Researcher: The target is dihydrofolate reductase from the Terrabacteria group: MLSIIVAFDQNRLIGKDNKMPWHFKEDLRYFKEVTIGHKVVMGRKTFESIVSYIGGPLPERDNIVLSRNLFPNDEVESFKSIDDFLNVYKDHDEEVFIIGGKTIYEQLLPFAKRLYITHIEQEYEGDTYFPNVNYDQYIKLNERQSGVLRFCVYERRIKDEQ

The starting binder is a nanobody: QVQLVESGGGVVQPGRSLRLSCAASGFTFSDYLMGWYRQAPGKQRELVASIEAKGGKKNYADSVKGRFTISRDNSKNTMYLQMNSLKPEDTAVYYCARIDELEAVLSGGPLYWGQGTQVTVSS

A model of the two together, with the target as the first chain:
């Protein structure tokens, strides 16, 4: 199943100039704790940023990269389209985490069964926003408050069918 | 308080070697990915090498591969960079950094740096 993990402020801000405008160590630890041992999927720009800063893929996770252009890295699984990715992973038995960036969140949000959202109860200035979430389509599985951070897990409602 | 202290820089001739050390304190060293970065005058900081928390996987920039070796001793809270066959292009300030993985994804780089140690390679 597909899940999103994201942190955003009161206005759904996720970035400024391709960086987070905040530094919350508890959210950094939460991201690692939730995703470690799982598959993570990201856009090519996000993957290249990771490699430029740590020298390789995120450790202890199977990295999956979405790129329409030739992606000459045989260390990680890749797909040339969202549809090809969804054909393999939409109904995958194990949880696959969507970790960004903005374009990947926008394209995959309709297919995510769970949303791991860290709500940052402050306002920041920036240029990059997470798409609107219709929370009526989800049930809140759990919530934890820690200072200005509210860690929520939402699950998409199963519509009754006859 | 996270502290990272680099040592071992200096002035050397091309073809010589240096060994950099980074002493870490204020955090559980063995839990973190660590890296060496460098900044030449007028340039952006760039990754030189990184090493996994337990010392297994190591990564190198193409420009230093085969010449530099990163290592760590978790019992001494220390990371090392052995720099062999030094070239004038290796002249830079070298920084030790603790790498939080989310920072690489979301923040554009490590938050915790040492003060740096100068390496100058000239005849």
């Amino acid at each position: 199943m597909l899940s999103i993990i994201v942190a955003f402020d009161q206005n759904r801000l996720i970035g400024k100039d391709n960086k987070m405008p905040w530094h919350f160590k508890e959210d950094l630890r939460y991201f690692k704790e939730v995703t470690i041992g799982h598959k993570v999927v990201m856009g090519r720009k996000t993957f290249e940023s990771i490699v430029s800063y740590i020298g390789g893929p995120l450790p202890e996770r199977d990295n999956i990269v979405l790129s329409r252009n030739l992606f000459p890295n045989d260390e990680v699984e890749s797909f040339k389209s969202i549809d090809d990715f969804l054909n393999v992973y939409k109904d995958h038995d194990e949880e696959v985490f969507i970790i960004g960036g903005k374009t990947i969140y926008e394209q995959l949000l309709p297919f995510a069964k769970r949303l791991y959202i860290t709500h940052i109860e402050q306002e920041y200035e920036g240029d990059t926003y997470f798409p609107n979430v219709n929370y009526d389509q989800y049930i809140k599985l759990n919530e934890r408050q820690s200072g200005v951070l509210r860690f929520c897990v939402y699950e998409r409602r199963i519509k009754d069918e006859q | 308080q996270v502290q990272l202290v680099e040592s071992g820089g200096g002035v050397v001739q091309p073809g010589r070697s240096l060994r950099l050390s980074c002493a870490a304190s204020g955090f559980t060293f063995s839990d973190y990915l660590m890296g060496w970065y460098r900044q030449a005058p007028g340039k952006q900081r760039e990754l030189v090498a990184s090493i996994e928390a337990k010392g297994g996987k190591k990564n190198y920039a193409d420009s230093v591969k085969g010449r530099f070796t990163i290592s760590r001793d978790n019992s001494k809270n220390t990371m090392y960079l052995q720099m062999n066959s030094l070239k004038p292009e290796d002249t830079a300030v070298y920084y030790c950094a603790r790498i939080d993985e989310l920072e690489a994804v979301l923040s554009g780089g490590p938050l915790y740096w040492g003060q740096g140690t100068q390496v100058t390679v000239s005849s």

With each chain numbered sequentially, not by an antibody scheme, how does it sit?

Modeller: Its CDR3 loop lays L102, V105 and L106 against target M20, L28, F31 and I50, while E101 forms a salt bridge with target R61. Binder L33, L47, S50 and I99 gather around target I54. All structures here, and all verdicts on binding, are computed rather than measured.

Researcher: What does the binder mutation S107Q do? This CDR3 serine only grazes target K19, M20 and H23.

Modeller: The mutant ranks about level, so the start remains the incumbent. Glutamine hydrogen-bonds to the target's W22 backbone and rests on H23, but binder L111 loses its H23 contact. The gains and losses may cancel.

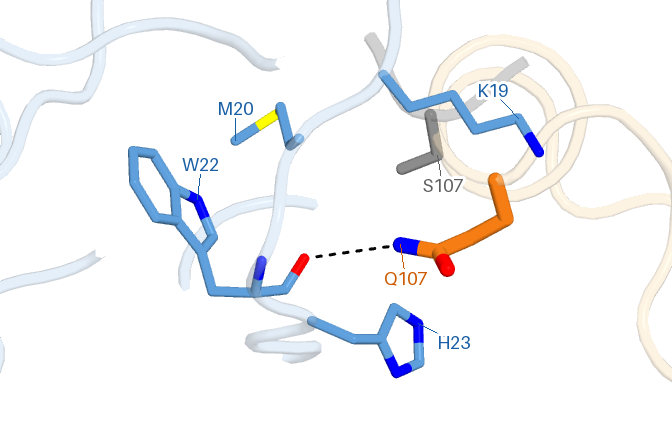
S107Q beside target K19, M20, W22 and H23, with the old side chain gray, the new one orange and target residues blue. The close-ups each come from a single predicted structure, whose polar contacts are dashed; the discussion ignores those that don't recur across predictions.

Researcher: And E52T in CDR2, where the glutamate brushes target P59?

Modeller: Predicted affinity is essentially unchanged, and E52 stays. The mutant has no reliable modelled pose, so contacts cannot explain this.

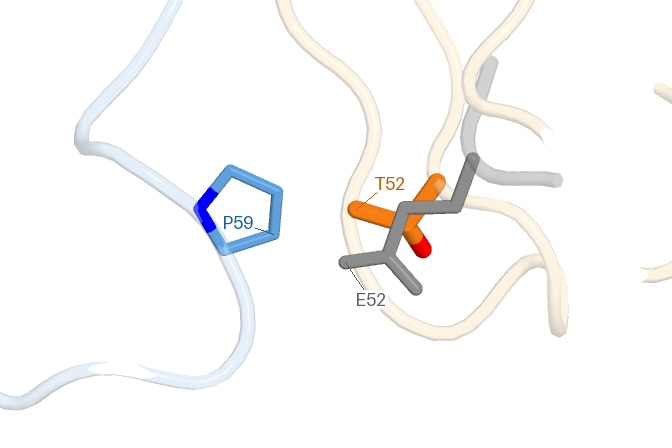
E52T beside target P59.

Researcher: A104 in CDR3 lightly touches target S49, I50, Y53 and I54. What about A104F?

Modeller: It is inferior by the score and is dropped. Its placement is uncertain, but the ring may be too large for the space beside that helix.

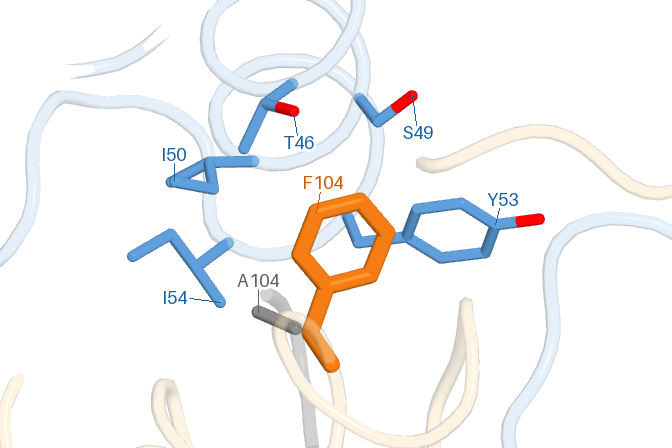
A104F with target T46, S49, I50, Y53 and I54.

Researcher: Binder I99, in CDR3, leans on target I54. How does I99D fare?

Modeller: Predicted affinity falls, so isoleucine stays. No dependable structure emerges, though putting a charge against a hydrophobic side chain is plausibly costly.

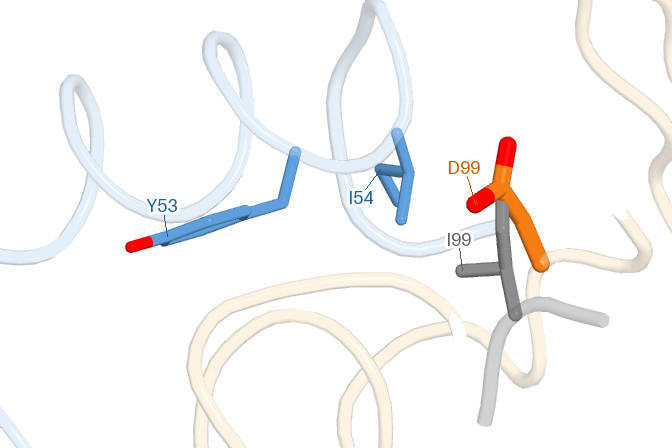
Binder I99D with target Y53 and I54.

Researcher: Take G108N and G109H together. Both CDR3 glycines skim target Y53, and G108 also skims K19.

Modeller: The pair ranks higher and becomes the incumbent. N108 lies against target K19, M20 and H23 and hydrogen-bonds to the M20 backbone, while its own backbone bonds to Y53. H109 makes only glancing contacts. That points toward N108, but this mutant alone cannot separate them.

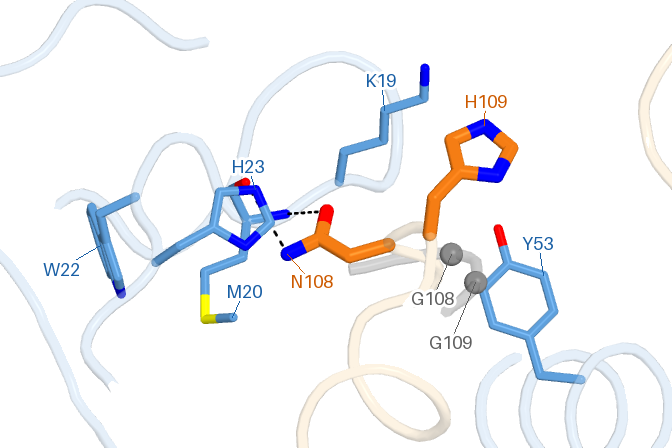
G108N and G109H with target K19, M20, W22, H23 and Y53.

Researcher: S50 in CDR2 touches target I54 and hydrogen-bonds to its backbone. What happens with S50N?

Modeller: It is predicted to diminish binding sharply, and serine is kept. The pose is unresolved; perhaps the longer amide cannot fit where a small hydroxyl does.

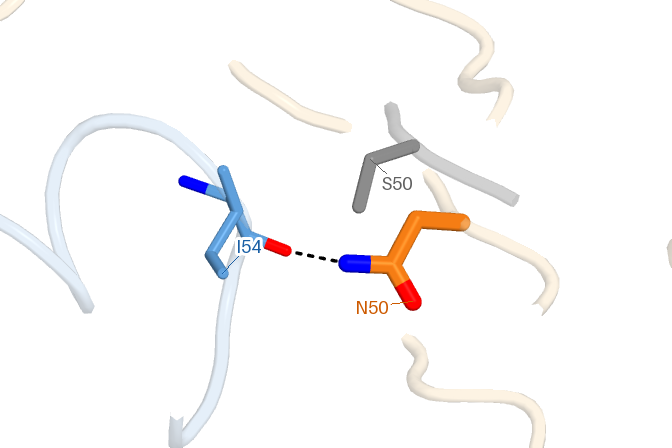
S50N beside target I54.

Researcher: And D100N, where the CDR3 aspartate rests against target L28?

Modeller: The ranking hardly moves, and the incumbent stands. Asparagine keeps that contact, suggesting the charge matters little here.

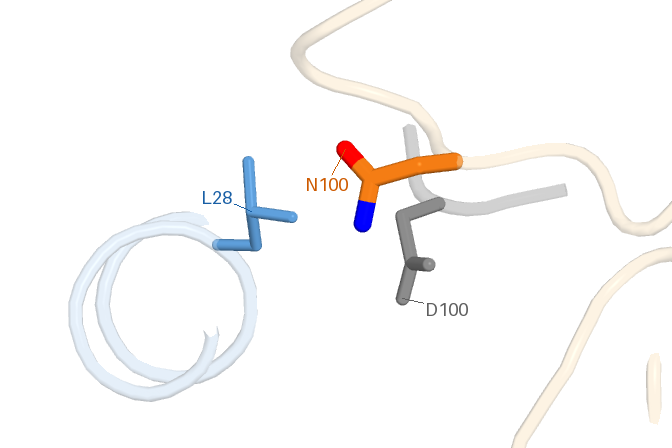
D100N beside target L28.

Researcher: L33 in CDR1 sits against target I54. How does L33I compare?

Modeller: It ranks lower, so leucine remains. Without a trustworthy pose, it is only a guess that branching nearer the backbone spoils the fit.

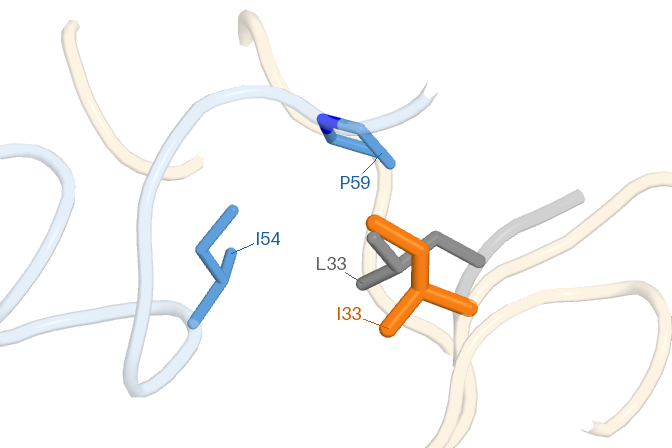
L33I with target I54 and P59.

Researcher: What about H109G, restoring the glycine? The histidine just brushes target K19, H23 and Y53.

Modeller: Predicted affinity rises steeply, making this the incumbent. Glycine merely grazes target Y53, so contacts explain little; it may let the loop turn with less strain. The design now differs from the start only by G108N, which shows that mutation is favorable by itself.

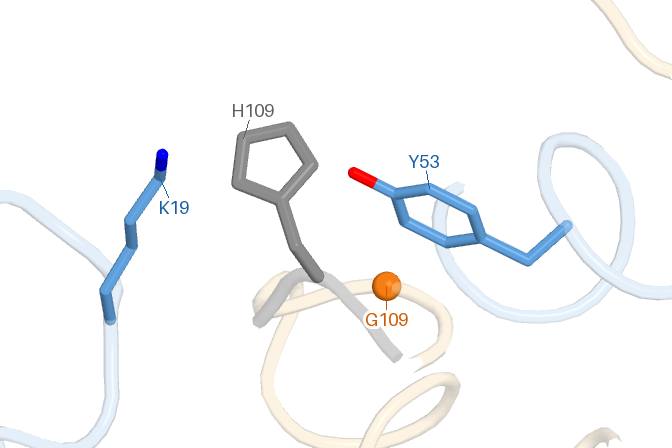
H109G with target K19 and Y53.

Researcher: L102 in CDR3 nestles against target D27, L28 and F31. What does L102I do?

Modeller: It is far inferior by the score and is discarded. Isoleucine still reaches target L28 and F31 but loses D27. Since the two side chains are similarly hydrophobic, shape is probably what counts.

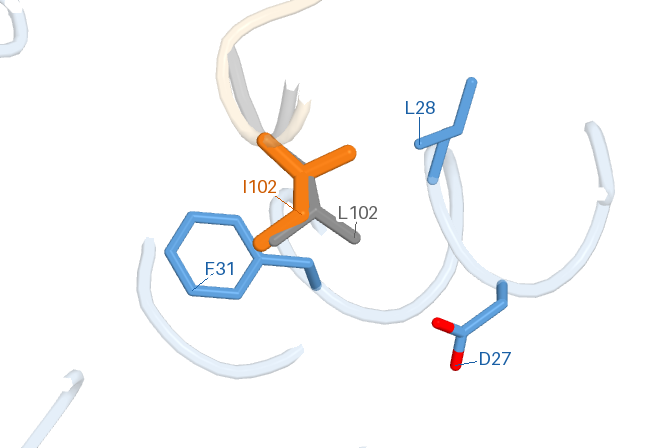
L102I with target D27, L28 and F31.

Researcher: Binder A104 now contacts target Y53 and I54, and its backbone hydrogen-bonds to S49. How about A104V?

Modeller: This is predicted to boost binding and is carried forward. Valine keeps the bond and meets target I50 and Y53, while binder L102 gains contact with target M20. The site seems to have room for a little more hydrophobic bulk, though not for phenylalanine.

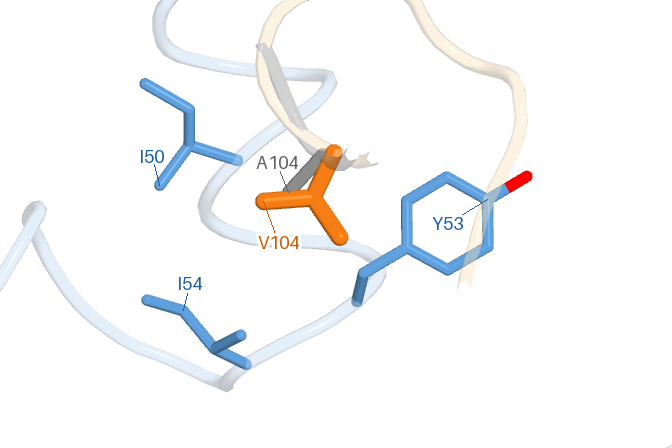
A104V with target I50, Y53 and I54.

Researcher: In this incumbent, S107 hydrogen-bonds to target S49 through its side chain, and to S49 and Y53 through its backbone. What follows from S107G?

Modeller: The mutant is superior by the score and takes over. Glycine retains only the bond to target Y53, while binder V104 gains contact with target I54. Since glutamine made no difference earlier, backbone freedom may matter more here than side-chain hydrogen bonds.

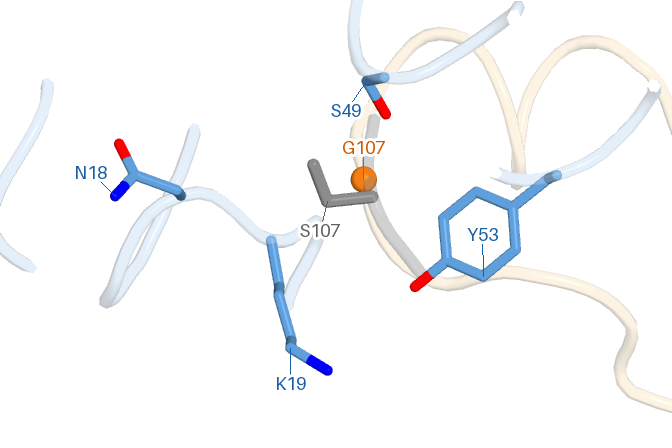
S107G with target N18, K19, S49 and Y53.

Researcher: Binder N108 lies on target K19 and M20 and bonds to the M20 backbone. And N108D?

Modeller: Predicted affinity falls a long way, so asparagine stays. Aspartate keeps those contacts in the model, but binder G107 loses its bond to target Y53. Despite the nearby lysine, a partly buried charge may be costly, and aspartate lacks the amide's hydrogen-bond donor.

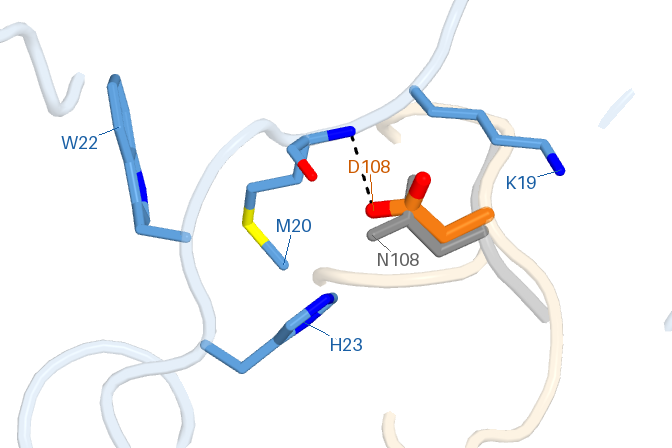
N108D with target K19, M20, W22 and H23.

Researcher: P110 in CDR3 presses against target Y53. How does P110W rank?

Modeller: Much lower, and proline is retained. Tryptophan also touches target Y53, so the contacts leave this unexplained. Proline's compact, rigid ring may hold the loop in shape.

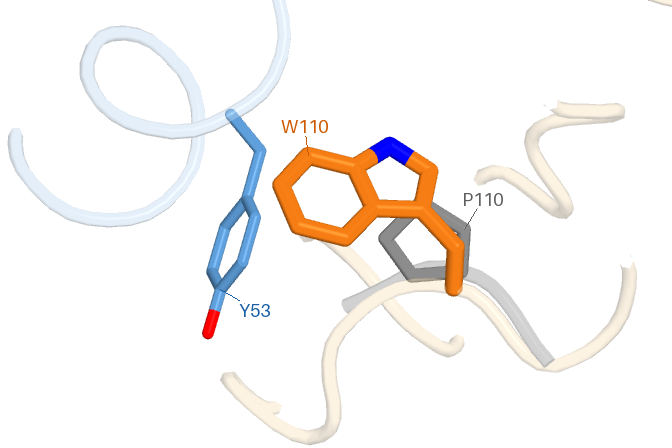
P110W beside target Y53.

Researcher: Consider E103W with G107S, both in CDR3. E103 touches target M20 and L28 and hydrogen-bonds to H23, while the G107 backbone bonds to target Y53.

Modeller: Together they are predicted to diminish binding greatly, and the incumbent holds. W103 spreads over target M20, W22, H23 and L28 but loses the H23 hydrogen bond; S107 regains a bond to target S49. Serine undoes an earlier gain, and tryptophan may add crowding, but their shares are uncertain.

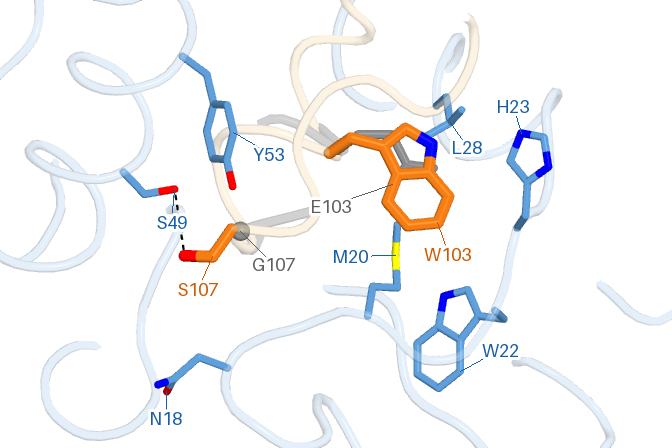
E103W and G107S with target N18, M20, W22, H23, L28, S49 and Y53.

Researcher: Which design ranks highest overall?

Modeller: The one carrying A104V, S107G and G108N, which ranks far above the start and has a confidently predicted interface: QVQLVESGGGVVQPGRSLRLSCAASGFTFSDYLMGWYRQAPGKQRELVASIEAKGGKKNYADSVKGRFTISRDNSKNTMYLQMNSLKPEDTAVYYCARIDELEVVLGNGPLYWGQGTQVTVSS

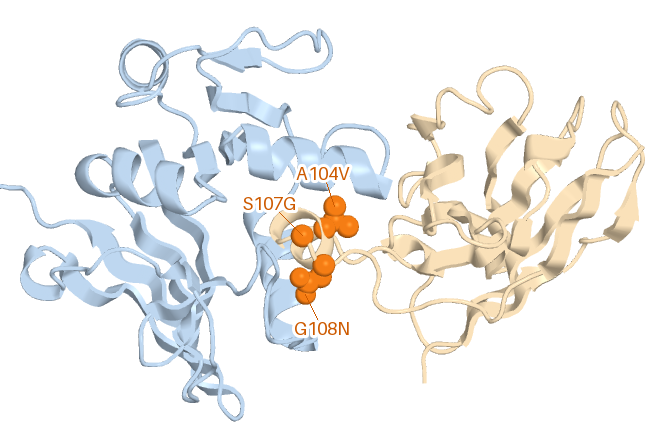
The whole final complex, target pale blue and binder pale orange, with side chains that differ from the start as orange spheres.

Researcher: So what does this target want from a binder?

Modeller: The predictions favor a closely fitted hydrophobic CDR3: leucine at 102 against target M20, L28 and F31, valine at 104 against target I50, Y53 and I54, and V105 and L106 alongside. They then favor glycines at 107 and 109, a neutral asparagine at 108 bonding to the target's M20 backbone, and proline at 110.

Around target I54, they favor binder L33, I99 and the small hydroxyl of S50. Salt bridges from binder K57 and E101 to target E75 and R61, respectively, appear in both the starting and final models, though no mutant probes them.

They disfavor aspartate at binder 99 or 108, large aromatics at 104 or 110 and possibly 103, asparagine at 50, histidine at 109, and isoleucine for leucine at 33 or 102. Fit and loop shape appear to count for more than simply adding contacts.